Client: The target is an acetyltransferase (GNAT) domain-containing protein from Cytophagales.

Target sequence: MYKYQHIQTENIDLVKDFLLELGSGAESFRYFDKRPVETVLKHVLAVVLTDETNKPIAYGHLDREGENLWLGIAVAEKAQGLGLGKKVMEYLIKYAQNKKEKSIALTVDKNNLRAIKLYEHYNFVRVLEKETHYQYQYQVP

Starting 67-residue minibinder: MEVEIKVEAKMTPEERRQLEAVVAKYLEQMRRGTTSIIVVVELTNGALFELTLKKRDGVARVRIRRA

Predicted starting complex, target first:
């Protein structure tokens, strides 16, 4: 049994708990290095995926900044290899479709081959290259 | 605390059992002070149900619908 827990003021600590489980993923998912977790309360969506025991195992968000809707996904280190990135991606895309969003953007380190493969599988298209990372765009149908 | 439950979806007996267990746990959180919960639950058969629980003026209102 999985639960997609929508983050609100009342359960913001679930984001902190997820970050404690992130492990080596923190090298590639750095959104909170300079942002307090409360930043997500202003997002279009922030969600923590929990397992049957209420353990945080994945995170996703849609963060509107200007004309872009920015996607972030991370999976807890001990929950890798279970297809959770795919689950969160599908949830975020469906949510964006239901909200009639036009497109989704993201950035990804060039050496994060697993994440790049995931994004391209879901038809994200590389639109910009920087020194250490790419920007991808997805047009929401 | 008074509880009002609105079920907006048909569910199998097994789906009902799983959802009732989840709702009971969230109602306990609401008794302890939580006022808003929005969660989509993936049941063991893969079915997705949206639970919205909100408490106001001592009344917890629960909405259950298929996601």
């Amino acid at each position: 049994m999985y639960k997609y827990q929508h983050i609100q003021t009342e359960n913001i600590d679930l984001v902190k708990d997820f970050l404690l489980e992130l492990g080596s993923g923190a090298e590639s998912f750095r959104y909170f290095d300079k942002r307090p977790v409360e930043t997500v309360l202003k997002h279009v969506l922030a969600v923590v995926l929990t397992d049957e025991t209420n353990k945080p195992i994945a995170y996703g968000h849609l963060d509107r900044e200007g004309e872009n809707l920015w996607l972030g996904i991370a999976v807890a280190e001990k929950a890798q290899g279970l297809g959770l990135g795919k689950k969160v991606m599908e949830y975020l895309i469906k949510y964006a479709q239901n909200k009639k969003e036009k497109s989704i953007a993201l950035t990804v380190d060039k050496n994060n081959l697993r994440a790049i493969k995931l994004y391209e599988h879901y038809n994200f298209v590389r639109v910009l290259e920087k020194e250490t990372h790419y920007q991808y765009q997805y047009q929401v149908p | 605390m008074e509880v009002e439950i609105k079920v907006e979806a048909k569910m199998t007996p097994e789906e009902r059992r799983q959802l009732e267990a989840v709702v009971a746990k969230y109602l306990e959180q609401m008794r302890r002070g939580t006022t808003s919960i929005i969660v989509v639950v993936e049941l063991t058969n893969g079915a997705l149900f949206e639970l919205t629980l909100k408490k106001r003026d001592g009344v917890a209102r629960v909405r259950i619908r298929r996601a």

How does the binder sit?

Consultant: Its second strand pairs with the target's N-terminal strand, with backbone hydrogen bonds from binder I38, V40 and E42 to target H6, Y4 and Y2, respectively. Its first helix rests against target M1. All structures and binding effects here are computed estimates that only experiments could confirm.

Client: Binder V40 lies against target Y4 and Y91. What does V40->I do?

Consultant: Predicted affinity decreases sharply, and no reliable bound arrangement emerges. The space beside those tyrosines may be too tight for an extra carbon.

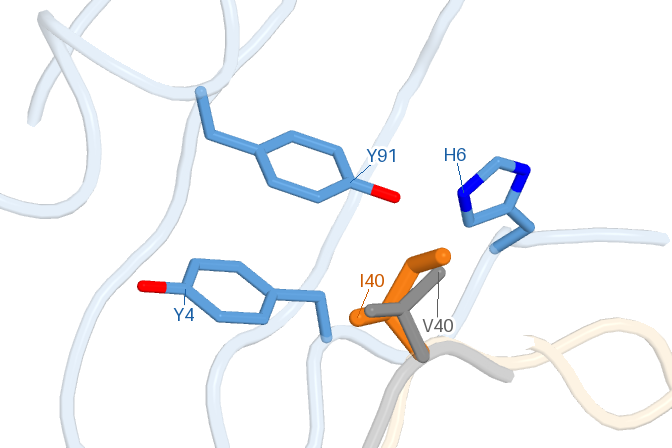
V40->I overlaid on the earlier pose near target Y4, H6 and Y91, with the old side chain gray, the new orange and target residues blue. In every panel, a dashed line is a polar contact in that particular model; the text counts only contacts that most of the models share.

Client: What about I38->H, where the binder's isoleucine touches target H6 and Q8?

Consultant: It is predicted to strengthen binding, and becomes the running best. Histidine keeps the backbone pairing and contact with H6, though not with Q8. Binder Q18 loses target M1, and binder S36 loses its backbone bond to Q8. The contacts don't explain the gain, but a polar ring may suit H6.

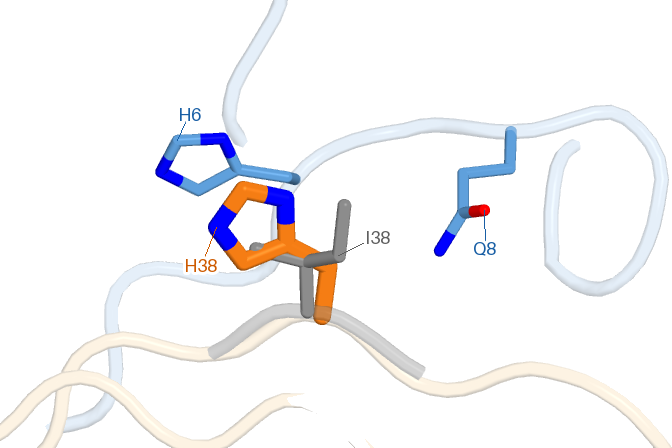
I38->H with target H6 and Q8.

Client: Binder S36 hydrogen-bonds to target Q8 and touches E10. How does S36->N fare?

Consultant: This design is expected to be a much weaker binder. Asparagine still bonds to Q8 but loses E10, which may contribute.

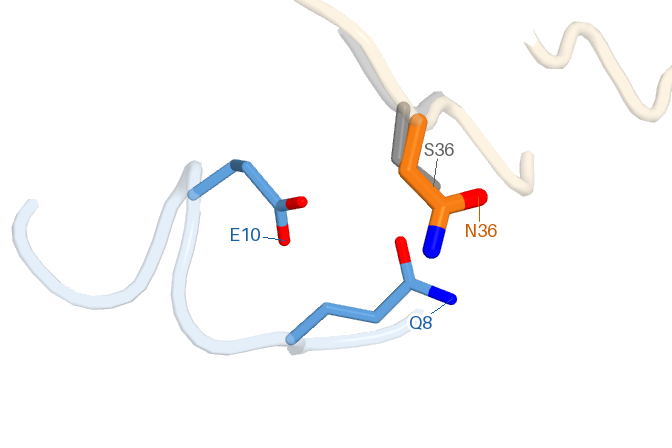
S36->N with target Q8 and E10.

Client: And H38->Q, replacing the binder ring that lies against target H6?

Consultant: Predicted affinity decreases. Glutamine keeps the backbone pairing and H6 contact, and binder Q18 regains target M1. A flexible amide perhaps fits H6 less well than histidine does.

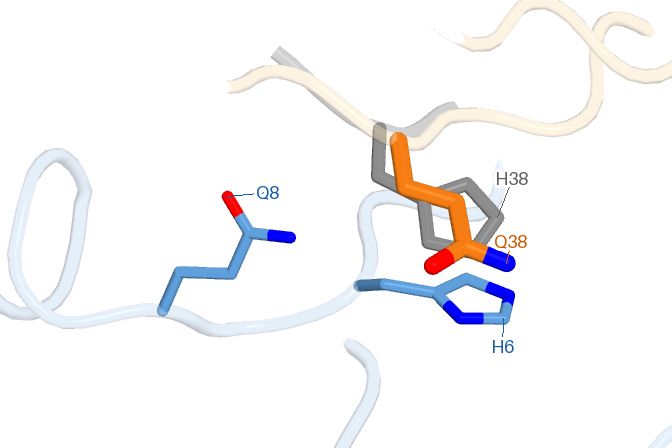
H38->Q with target H6 and Q8.

Client: Suppose that same neighbor of target H6 becomes acidic, with H38->D?

Consultant: That is predicted to weaken binding. The H6 contacts persist, binder Q18 touches target M1, and binder E42 gains a hydrogen bond to target Y4. Extra contacts evidently need not mean a better design.

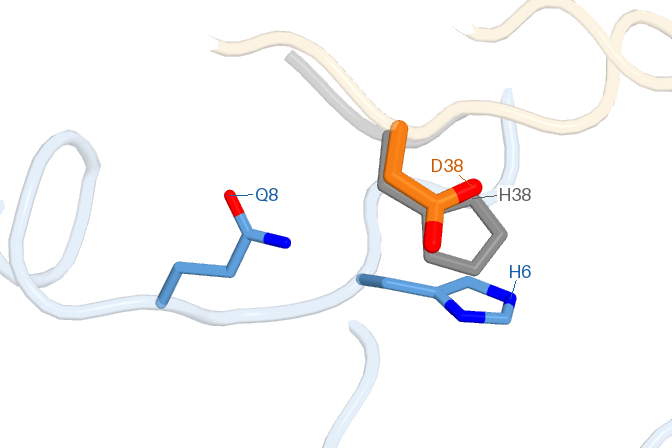
H38->D with target H6 and Q8.

Client: Binder E42 lies against target Y2 and forms a salt bridge with K87. What follows from E42->K?

Consultant: A large decrease in predicted affinity, with no dependable placement of the binder. Reversing the charge probably turns attraction to K87 into repulsion.

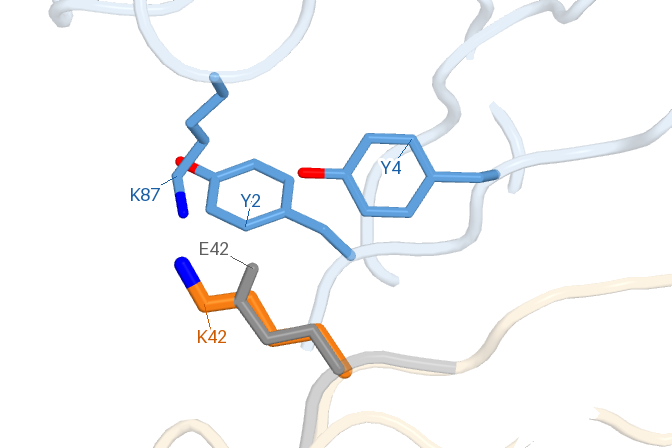
E42->K overlaid on the earlier pose near target Y2, Y4 and K87.

Client: How about V40->W, at the binder valine touching target Y4 and Y91?

Consultant: It is predicted to weaken binding greatly, leaving the bound position uncertain. Tryptophan is likely too bulky to fit while the strands stay paired.

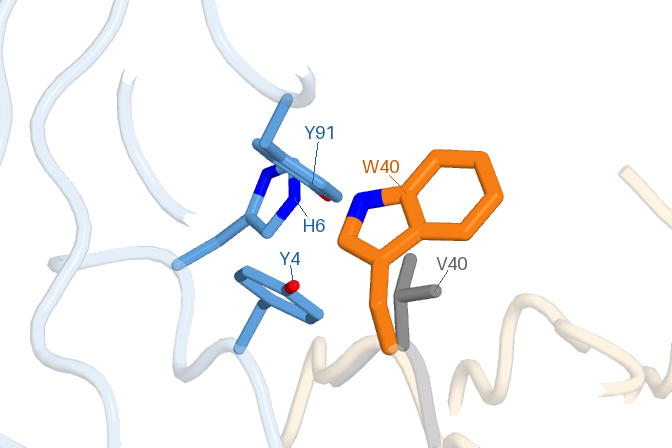
V40->W overlaid on the earlier pose near target Y4, H6 and Y91.

Client: S36->G removes the binder side chain beside target Q8 and E10. What happens?

Consultant: The design is expected to be a weaker binder. Glycine only grazes those residues, although binder Q18 regains target M1. Losing the Q8 hydrogen bond and loosening the strand could both matter.

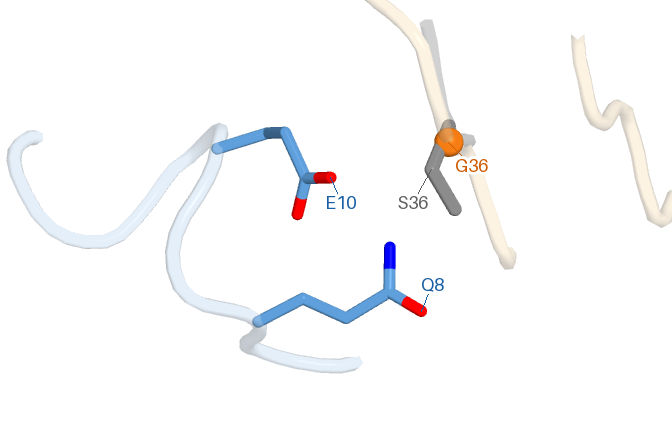
S36->G with target Q8 and E10.

Client: What if H38->F puts a different ring against target H6?

Consultant: Predicted affinity decreases steeply, and no convincing complex forms. Aromatic character alone seems insufficient; histidine's smaller size or its ring nitrogens may be what suits this spot.

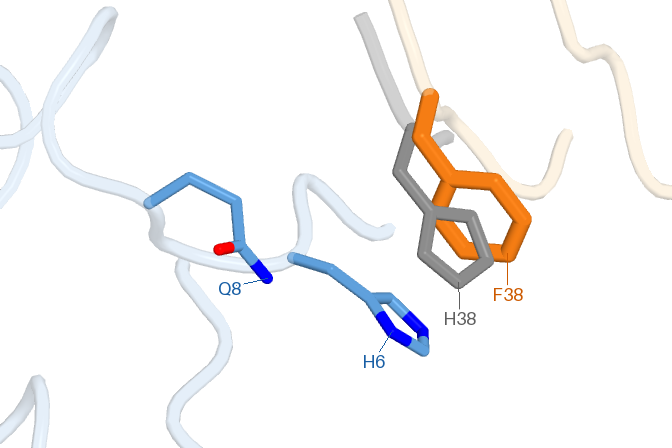
H38->F with target H6 and Q8.

Client: In the binder's first helix, Y26 hydrogen-bonds to target Q5. What does Y26->F bring?

Consultant: A large increase in predicted affinity, making this the running best, with H38 retained. The hydrogen bond goes, the ring settles against target K3, and binder Q18 again touches M1. Without its hydroxyl, the ring may sit more comfortably along the lysine's hydrocarbon stem.

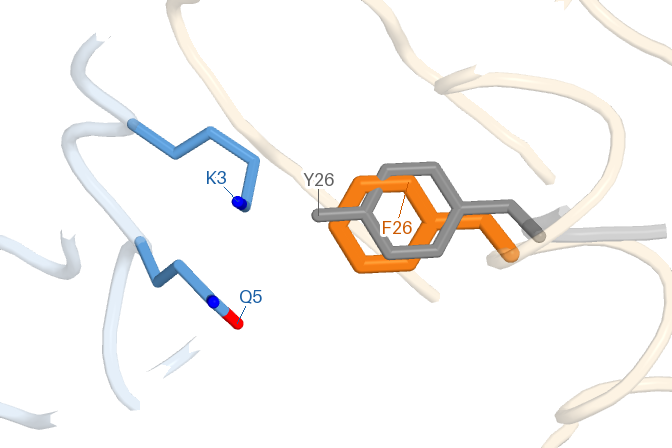
Y26->F with target K3 and Q5.

Client: With F26 in place, how does V40->I fare against target Y4 and Y91?

Consultant: It is predicted to weaken binding substantially. This time isoleucine keeps the backbone pairing and both tyrosine contacts, and binder E42 gains a hydrogen bond to Y4. The contacts don't account for the loss, though subtle crowding could.

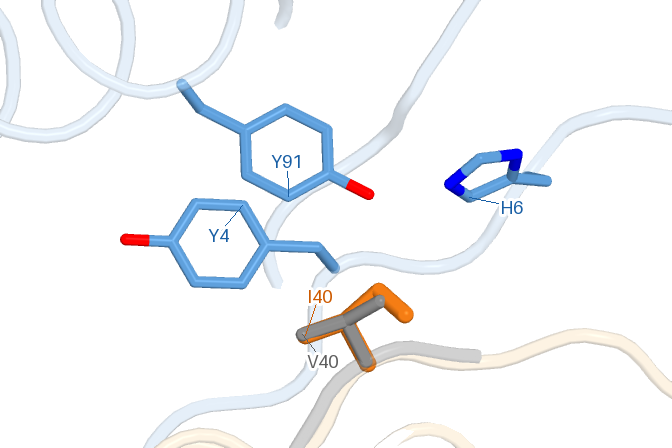
V40->I with target Y4, H6 and Y91.

Client: Binder V22, also in the first helix, touches target M1. And V22->F?

Consultant: Expect a much weaker binder, with no well-defined binding position. The ring may crowd M1 or disturb how the helix sits within the binder.

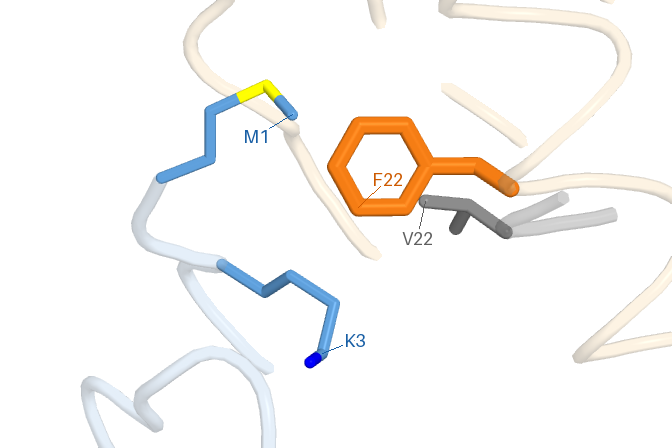
V22->F with target M1 and K3.

Client: What about V40->F, placing a phenyl ring by target Y4 and Y91?

Consultant: Predicted affinity decreases greatly, and the binder finds no reliable seat. Any benefit of aromatic stacking is presumably outweighed by bulk.

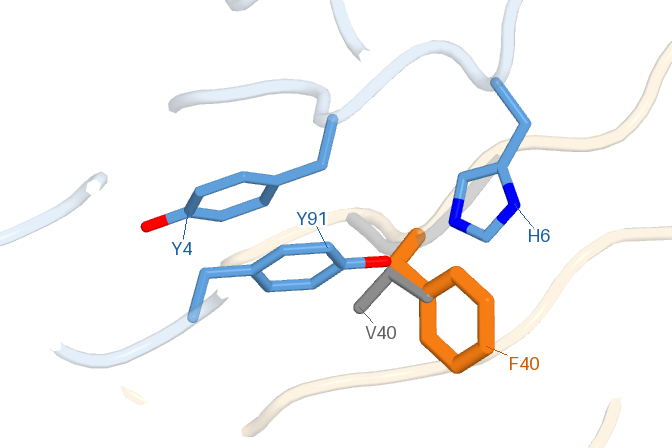
V40->F with target Y4, H6 and Y91.

Client: And V40->L, between the same target tyrosines?

Consultant: This is also predicted to weaken binding severely, without a trustworthy bound structure. Every replacement tried here is larger than valine, which suggests a tight size limit.

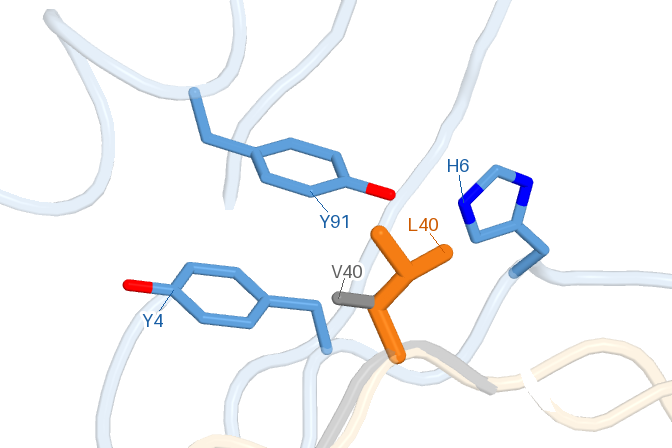
V40->L with target Y4, H6 and Y91.

Client: Binder T35, in a loop, forms hydrogen bonds with target E10, including through the backbone. What does T35->D do?

Consultant: The design is expected to be a far weaker binder. Aspartate makes no lasting target contact, probably because it lacks threonine's donor hydroxyl and repels E10.

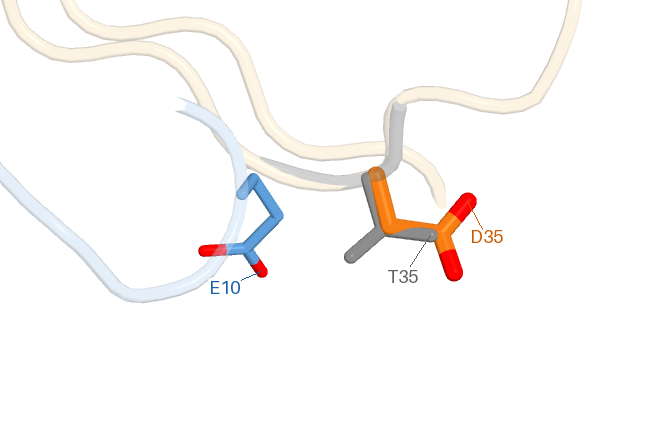
T35->D with target E10.

Client: Binder V41, on the paired strand, touches target M1 and K3. How does V41->F do?

Consultant: Predicted affinity decreases sharply, and the arrangement of the complex becomes uncertain. This face of the strand may also have little spare room.

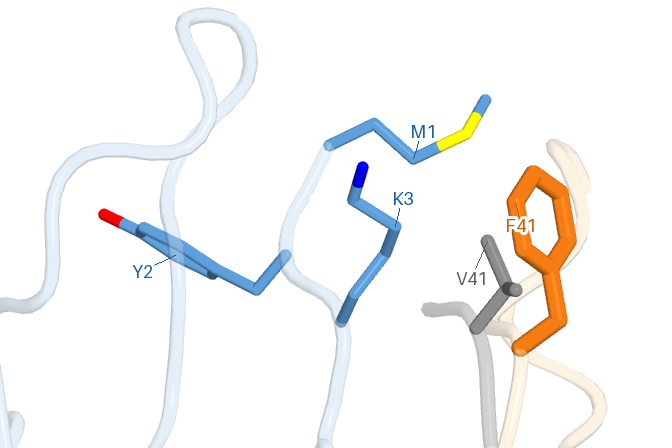
V41->F with target M1, Y2 and K3.

Client: Binder K25, in the first helix, only brushes target E52. What comes of K25->E?

Consultant: It is predicted to strengthen binding, and joins H38 and F26 in the running best. Glutamate forms a salt bridge with target K3 and a hydrogen bond to N54, while binder E42 gains a hydrogen bond to Y4. Pairing with K3 seems more useful than a faint approach to E52.

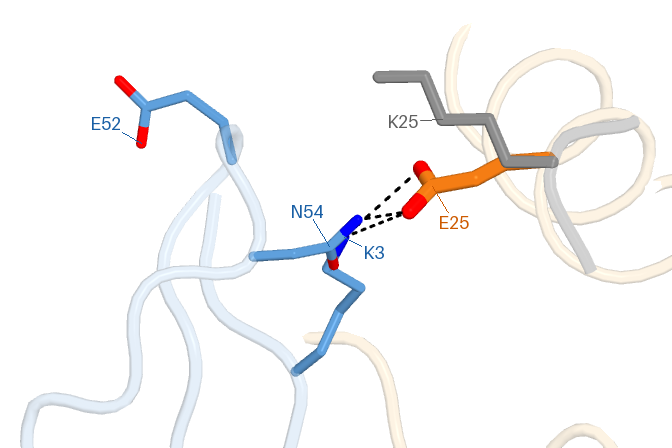
K25->E with target K3, E52 and N54.

Client: Binder S36 now bonds to target Q8 and, through the backbone, to E10. What does S36->N do here?

Consultant: Predicted affinity is essentially unchanged, so the running best keeps serine. Asparagine loses the Q8 bond but holds the one to E10. Earlier, this substitution lost E10 and cost much more, so its effect appears to depend on the surrounding design.

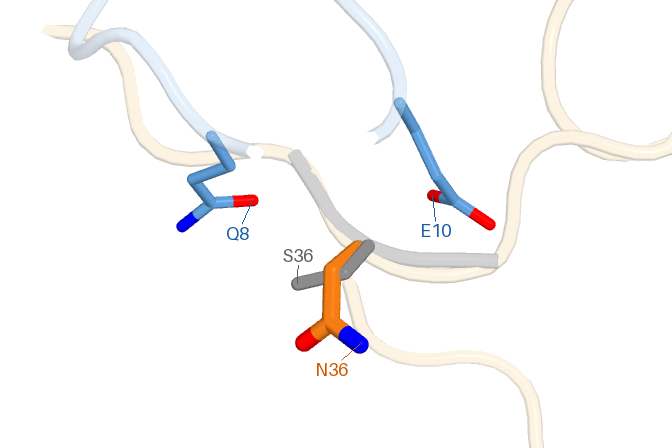
S36->N with target Q8 and E10.

Client: Which design is best overall?

Consultant: The one carrying K25->E, Y26->F and I38->H. It is expected to be a much stronger binder than the start, and its interface is modelled with confidence.

Final sequence: MEVEIKVEAKMTPEERRQLEAVVAEFLEQMRRGTTSIHVVVELTNGALFELTLKKRDGVARVRIRRA

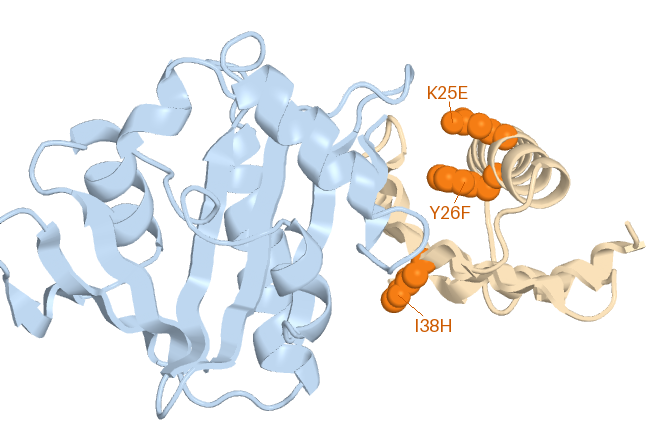
The final complex, with the target pale blue, the binder pale orange and side chains that differ from the start as orange spheres.

Client: So what does this target want from a binder?

Consultant: The predictions favor a strand paired with target Y2, Y4 and H6 through binder positions 42, 40 and 38. Along it, they favor glutamate at 42 facing target K87, compact valine at 40 against Y4 and Y91, and histidine at 38, which in the final model also hydrogen-bonds to H6 beyond the backbone pairing. Binder T35 and S36 supply small hydroxyl side chains near target E10 and Q8.

On the strand's other face, they favor surrounding target K3 with hydrophobic contacts from binder F26, V39 and V41, and meeting its charge with binder E25. Binder Q18, V22 and V41 cover target M1.

The predictions argue against anything larger than valine at binder position 40, phenylalanine at 22, 38 or 41, glutamine or aspartate in place of H38, and glycine at 36, where asparagine is neutral at best. They also disfavor like charges facing each other, as with lysine at 42 near target K87 or aspartate at 35 near target E10.